Changing a nanobody against NAD(P)H-dependent oxidoreductase subunit E

The target was NAD(P)H-dependent oxidoreductase subunit E from an unclassified Chloroflexota bacterium, or possibly one domain of it. The binder was a 122-residue nanobody (VHH).

Target sequence: MELAKANAIMERYTTWNANEALIPMLQEIQHEYGYIPDVLTALISETFDVPLTQIYGVATFYSDFRALPQAEHRVLLCEGLACYVCGSQELHRTVKEKLGIEYGQTTPDNKFILERANYCFGACQLMPMVEIDHTFYGNVTPERLLELIDQTAKSEGHSSHE

Starting binder: QVQLVESGGGLVQAGGSLRLSCAASGLTISDYPLGWFRQAPGKEREFVAAIGKLGFTVYADSVKGRFTISRDNSKNTQYLQMNSLKPEDTAVYYCAAARRRIHRDKSYYDYWGQGTQVTVSS

Numbering runs sequentially along each chain, without an antibody scheme. The target site comprised two helical stretches, roughly Asn7 to Thr14 and Ala42 to Phe48, and their adjoining loops. All structures and binding effects described here were predicted, and none was measured. Each design changed the parent sequence, meaning the best binder up to that point. Changed residues always belong to the binder.

Design 1. The changes p.Lys53Arg + p.Val58Ala both fell in CDR2. The starting binder had no reliable pose, so neither old residue had assignable contacts. With the pair in place, predicted binding went up, and this became the parent sequence. Arg53 packed against target Glu46 and formed a salt bridge and a backbone hydrogen bond with it, while Ala58 rested on target Glu11. Arginine's broad, charged tip suits a carboxylate, but the gain could not be assigned to either change alone.

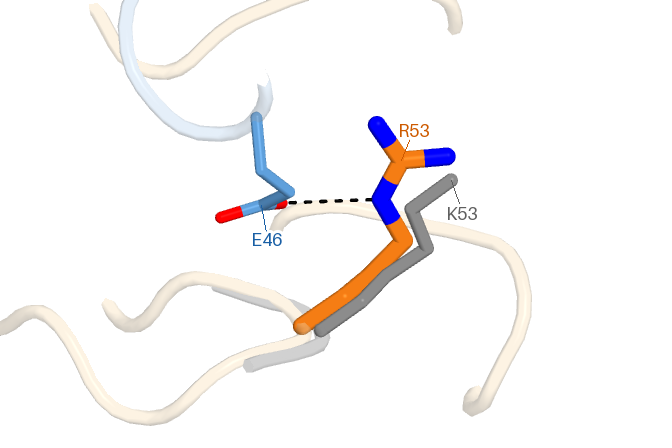
The change p.Lys53Arg beside target Glu46, with the old side chain gray, the new one orange and target residues blue. Only one of the repeated predictions is pictured each time, with dashes for its possible hydrogen bonds; the text follows the consensus of the predictions, so the two can differ.

Design 2. In CDR3, p.Tyr109Trp replaced a residue with no persistent target contact. Computationally, this binder compared very favorably with its parent, and the change was kept. Trp109 made no persistent contact either. However, binder Ile102 gained packing and a backbone-to-backbone hydrogen bond with target Thr47, and binder His103 bonded to the backbone of target Thr15. The larger ring may have helped indirectly by supporting the shape of CDR3.

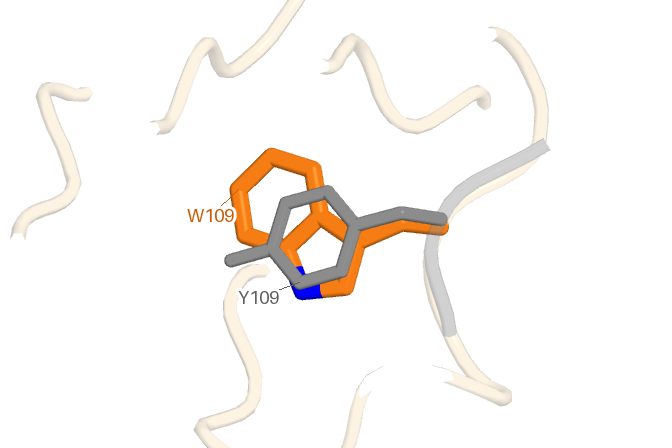
The change p.Tyr109Trp, with no target residue near enough to draw.

Design 3. Next came p.Gly52Pro + p.Phe56Tyr in CDR2. Gly52 had grazed target Glu46, while Phe56 had packed against target Asn7, Met10, Glu11, Thr14, Leu43 and Thr47. When both were introduced, predicted binding was greatly weakened, and the parent stayed. No reliable pose emerged. Proline may have distorted the loop, or the added hydroxyl may have fitted poorly between the helices; the pair left this unresolved.

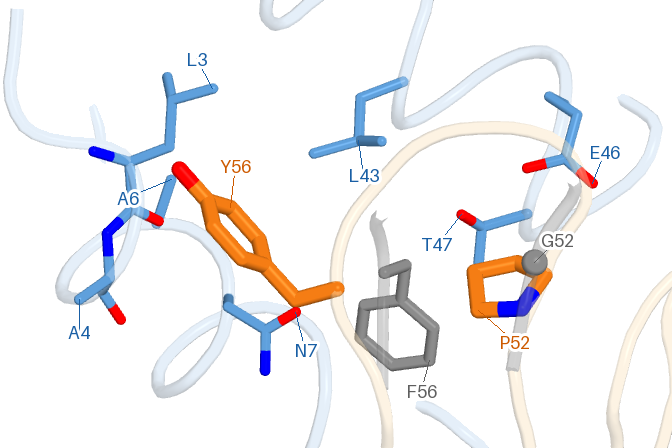
The changes p.Gly52Pro + p.Phe56Tyr laid onto the parent's pose, near target residues including Asn7, Leu43, Glu46 and Thr47.

Design 4. In CDR1, p.Pro33Arg replaced a proline that only brushed target Glu46. The result was likely a better binder and became the parent sequence. Arg33 packed on Glu46, formed a salt bridge with it and hydrogen-bonded to its backbone. A second long, positive side chain at this glutamate apparently outweighed the loss of the bond from binder His103 to target Thr15.

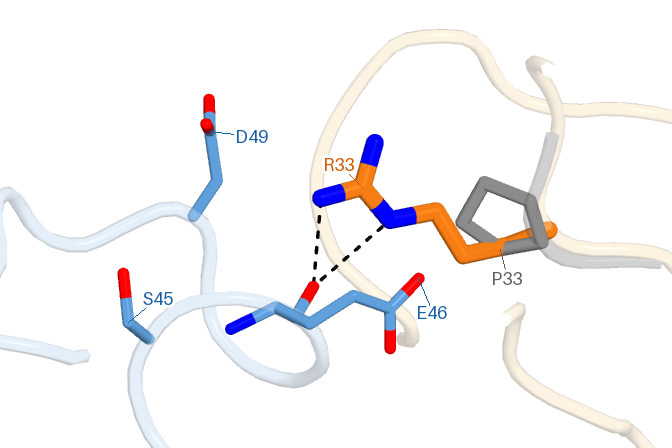
The change p.Pro33Arg beside target Ser45, Glu46 and Asp49.

Design 5. The change p.Arg53Tyr replaced the CDR2 arginine that met target Glu46 through packing, a backbone hydrogen bond and a salt bridge. Predicted binding went down, so Arg53 stayed. Tyr53 kept the packing and backbone bond but could not form the salt bridge. New packing of binder Phe56 on target Leu43 and binder His103 on target Thr14 did not compensate, suggesting that the charge mattered.

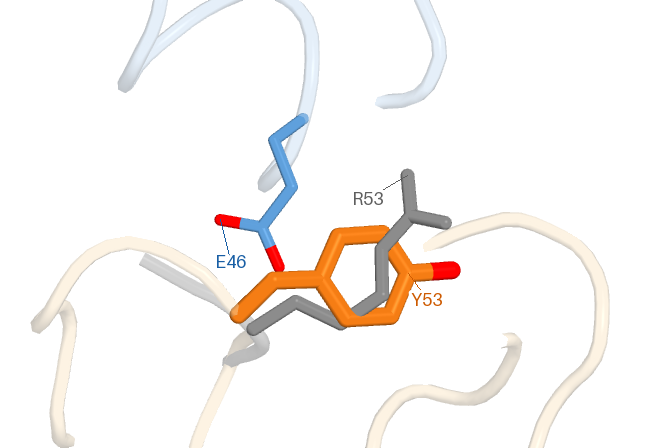
The change p.Arg53Tyr beside target Glu46.

Design 6. With p.Arg33Tyr, the same substitution was made at the CDR1 arginine, which packed on, hydrogen-bonded to and formed a salt bridge with target Glu46. Computationally, this binder compared very unfavorably with the parent and was dropped. It had no dependable pose. Since uncharged proline had allowed one, the bulky ring probably caused trouble beyond the lost charge.

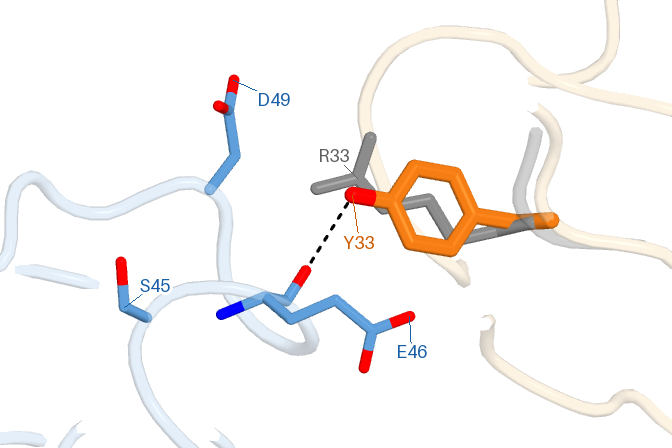
The change p.Arg33Tyr near target Ser45, Glu46 and Asp49.

Design 7. The pair p.Gly52Arg + p.Ile102Val altered CDR2 and CDR3. Gly52 had lightly touched target Glu46, and Ile102 had packed on target Thr47 and shared a backbone hydrogen bond with it. Predicted binding was severely weakened, and neither change was kept. The binder could not be placed with confidence. Arginine may have lacked room at position 52, though the shorter valine could also have contributed.

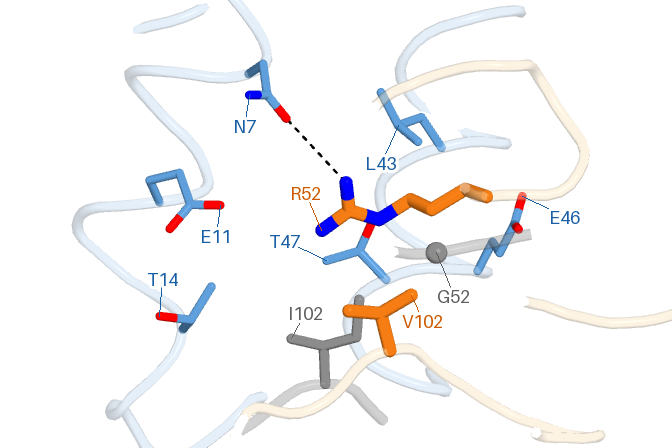
The changes p.Gly52Arg + p.Ile102Val near target residues including Thr14, Glu46 and Thr47.

Design 8. In CDR3, p.His103Tyr replaced a histidine that lay against target Thr15. This was likely a poorer binder, so the parent stood. Tyr103 packed on both Thr14 and Thr15 of the target and hydrogen-bonded to the Thr15 backbone. These added contacts did not explain the decline, a reminder that touching more of the target need not help.

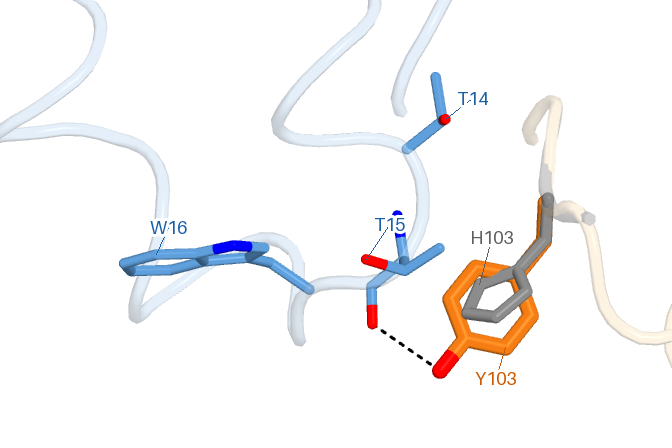
The change p.His103Tyr beside target Thr14, Thr15 and Trp16.

Design 9. The changes p.Arg33His + p.Ala58Pro replaced one salt-bridge partner of target Glu46 and the alanine resting on target Glu11. Predicted binding fell sharply, and both were discarded. His33 kept only the hydrogen bond to the Glu46 backbone, while Pro58 still packed on Glu11. Binder Arg53 lost its packing and backbone bond with Glu46, and binder Thr57 lost its backbone bond to target Asn7. Histidine's shorter, mostly neutral side chain, a proline-strained CDR2, or both could have been responsible.

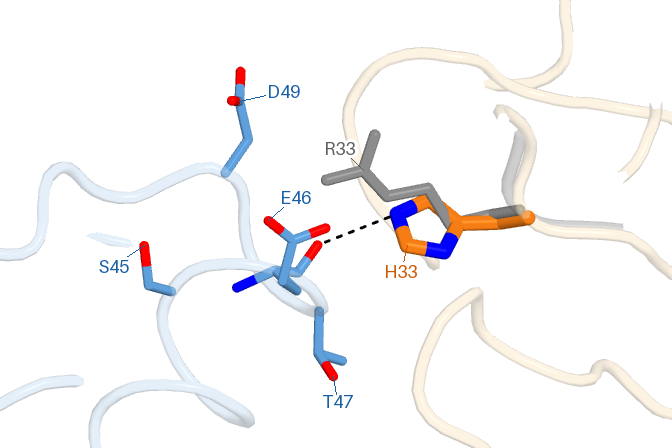
The change p.Arg33His near target Ser45, Glu46, Thr47 and Asp49.

Design 10. The change p.Gly52Tyr came alone, at the CDR2 glycine that skimmed target Glu46. In the computation it fared far worse than the parent, and Gly52 remained. No credible pose was found. With this change isolated, all three replacements at position 52 had coincided with a lost pose, suggesting a need for glycine's small size or backbone freedom.

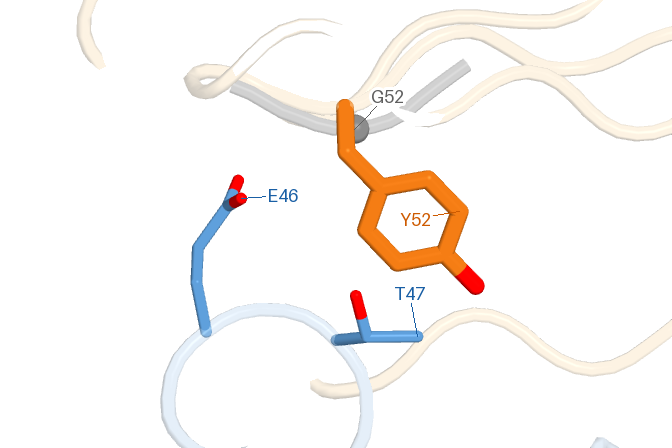
The change p.Gly52Tyr beside target Glu46 and Thr47.

Design 11. In CDR2, p.Leu54Tyr replaced a leucine packed against target Ala42, Leu43 and Glu46. Once it was introduced, predicted binding was weakened, and the parent was retained. Tyr54 kept Glu46 and reached target Tyr119 but left Ala42 and Leu43, while binder His103 regained its bond to the target Thr15 backbone. Leucine probably fitted that small nonpolar patch better than a long, flat ring.

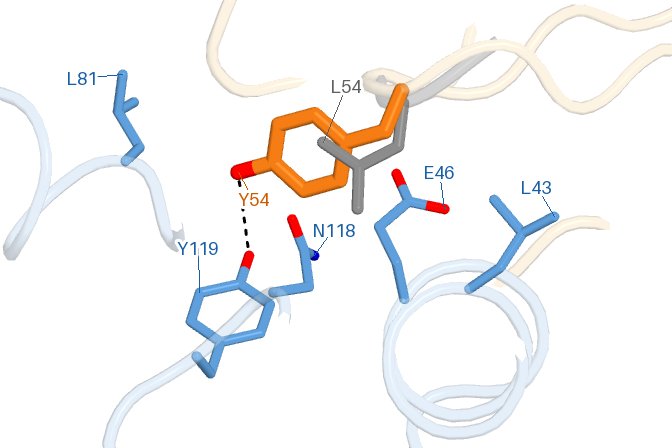
The change p.Leu54Tyr, with the old binder laid onto the new pose, near target residues including Leu43, Glu46 and Tyr119.

Design 12. The change p.Arg104Pro removed a CDR3 arginine that formed a salt bridge with target Glu11, hydrogen-bonded to target Thr14 and packed on target Thr15. The binder was likely on par with the parent, which was kept. Pro104 simply packed on Thr14 and Thr15. Either the polar contacts added little, or proline's packing and rigidity offset their loss.

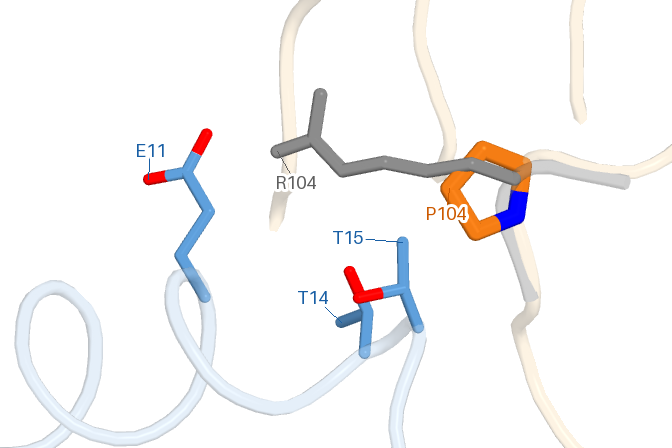
The change p.Arg104Pro near target Glu11, Thr14 and Thr15.

Design 13. With p.Leu54Pro, proline replaced the leucine covering target Ala42, Leu43 and Glu46. Predicted binding dropped steeply, so Leu54 stayed. Pro54 touched Leu43 and Glu46 but missed Ala42, and binder Arg33 no longer packed on Glu46. Proline probably covered too little of the helix and may also have bent CDR2.

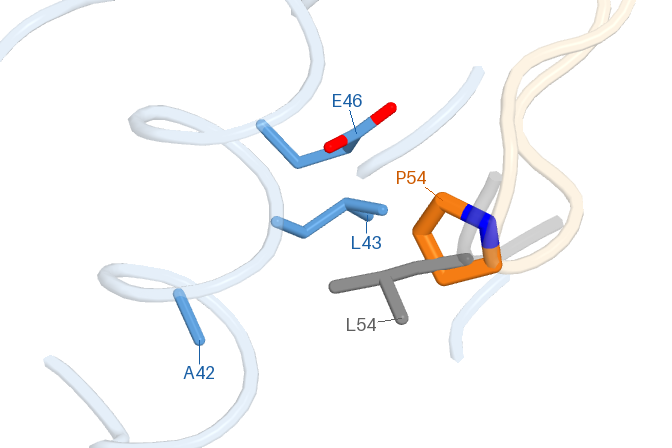
The change p.Leu54Pro beside target Ala42, Leu43 and Glu46.

Design 14. The change p.Phe56Ser replaced the CDR2 ring that lay against target Asn7, Met10, Glu11, Thr14 and Thr47. Computationally, the binder compared very poorly with the parent and was set aside. Ser56 made only a hydrogen bond to Thr47. Binder Arg33 gained a salt bridge with target Asp49, and binder Arg104 lost its own with target Glu11. One polar bond apparently could not replace a ring spanning both helices.

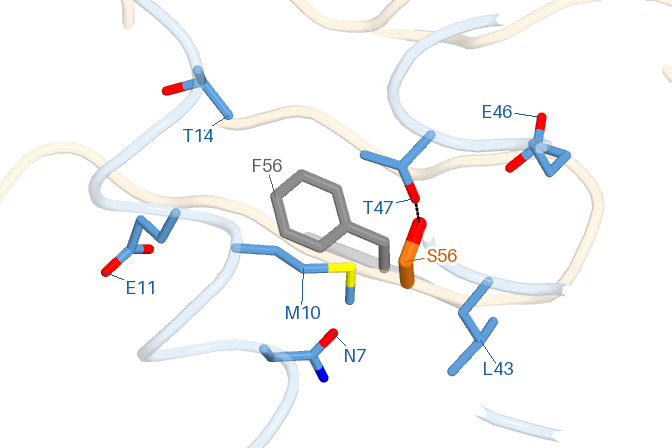
The change p.Phe56Ser among target residues including Asn7, Met10, Glu11, Thr14 and Thr47.

Design 15. The pair p.Ala58Lys + p.His103Thr altered the CDR2 residue touching target Glu11 and the CDR3 residue touching target Thr15. Predicted binding was greatly weakened, and the parent stood. No trustworthy pose remained. Lysine might have been crowded despite the nearby negative charge, but its effect could not be separated from that of threonine.

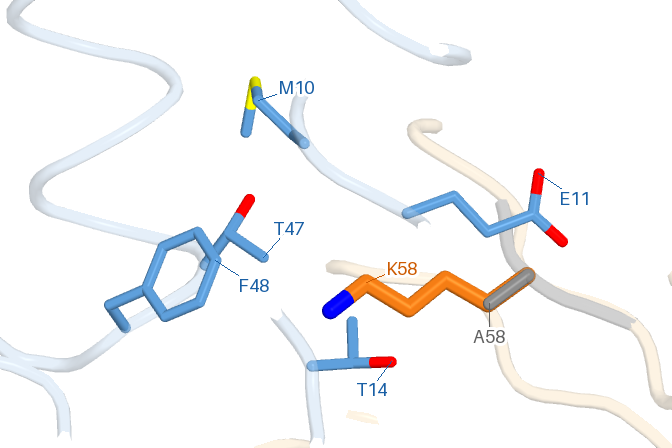
The change p.Ala58Lys laid onto the parent's pose, near target residues including Met10, Glu11 and Thr14.

Design 16. The changes p.Leu54Ile + p.Gly55Leu were neighbors in CDR2. Leu54 had packed on target Ala42, Leu43 and Glu46, and Gly55 had just grazed target Asn7. The result was likely a poorer binder and was not kept. Ile54 held Leu43 and Glu46 but lost Ala42, Leu55 only brushed target Leu3, Asn7 and Leu43, and binder Arg33 gained a salt bridge with target Asp49. Every replacement at position 54 had lost Ala42, though here removing a flexible glycine may also have hurt.

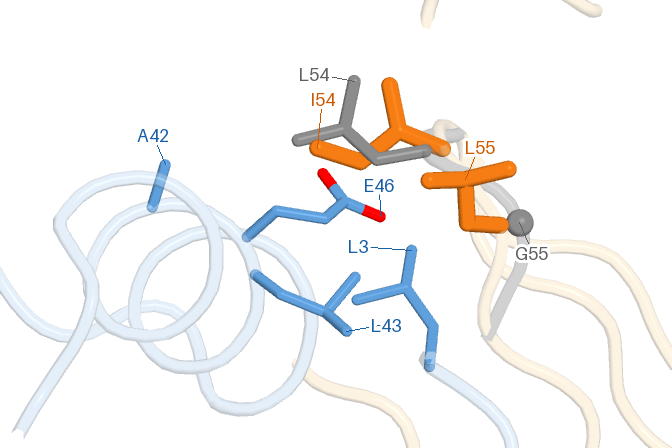
The changes p.Leu54Ile + p.Gly55Leu near target Leu3, Ala42, Leu43 and Glu46.

The best binder overall was design 4, carrying p.Pro33Arg + p.Lys53Arg + p.Val58Ala + p.Tyr109Trp. It was predicted to bind far better than the starting sequence, with a confidently modelled interface.

Final binder: QVQLVESGGGLVQAGGSLRLSCAASGLTISDYRLGWFRQAPGKEREFVAAIGRLGFTAYADSVKGRFTISRDNSKNTQYLQMNSLKPEDTAVYYCAAARRRIHRDKSYWDYWGQGTQVTVSS

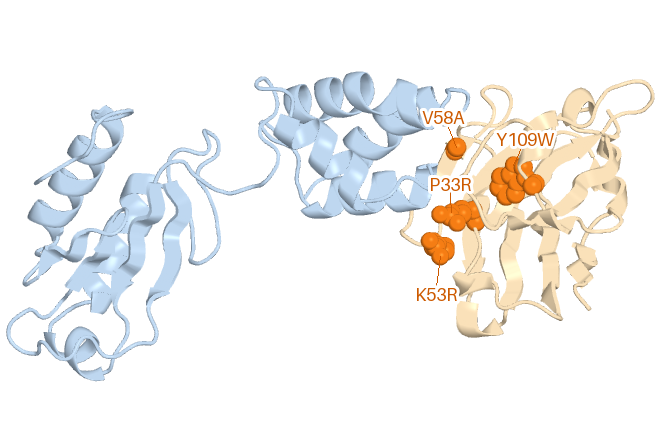
The whole final complex, with the target pale blue, the binder pale orange and side chains that differ from the start as orange spheres.

The predictions favored a binder that met target Glu46 with two arginines, at positions 33 and 53. They also favored close nonpolar packing from CDR2, with Leu54 on target Ala42 and Leu43, and Phe56 spanning the two helices. The rest of CDR2's edge lay along the first helix, where Thr57 and Tyr59 made backbone hydrogen bonds to target Asn7 and Glu11. Small Ala58 rested on Glu11, and framework Lys64 formed a salt bridge with it.

In CDR3, binder Arg101 bonded to the backbone of target Thr14 and Trp16 and packed on target Phe48, while Ile102 held target Thr47 and His103 touched target Thr15. Tryptophan was preferred to tyrosine at position 109 despite making no lasting contact, and position 104 accepted arginine or proline.

The predictions argued against replacing Gly52, putting tyrosine at 33, 53, 54 or 103, using proline at 54, or shrinking Phe56 to serine. Proline or lysine at 58 and leucine at 55 remained suspect, having appeared only alongside other changes.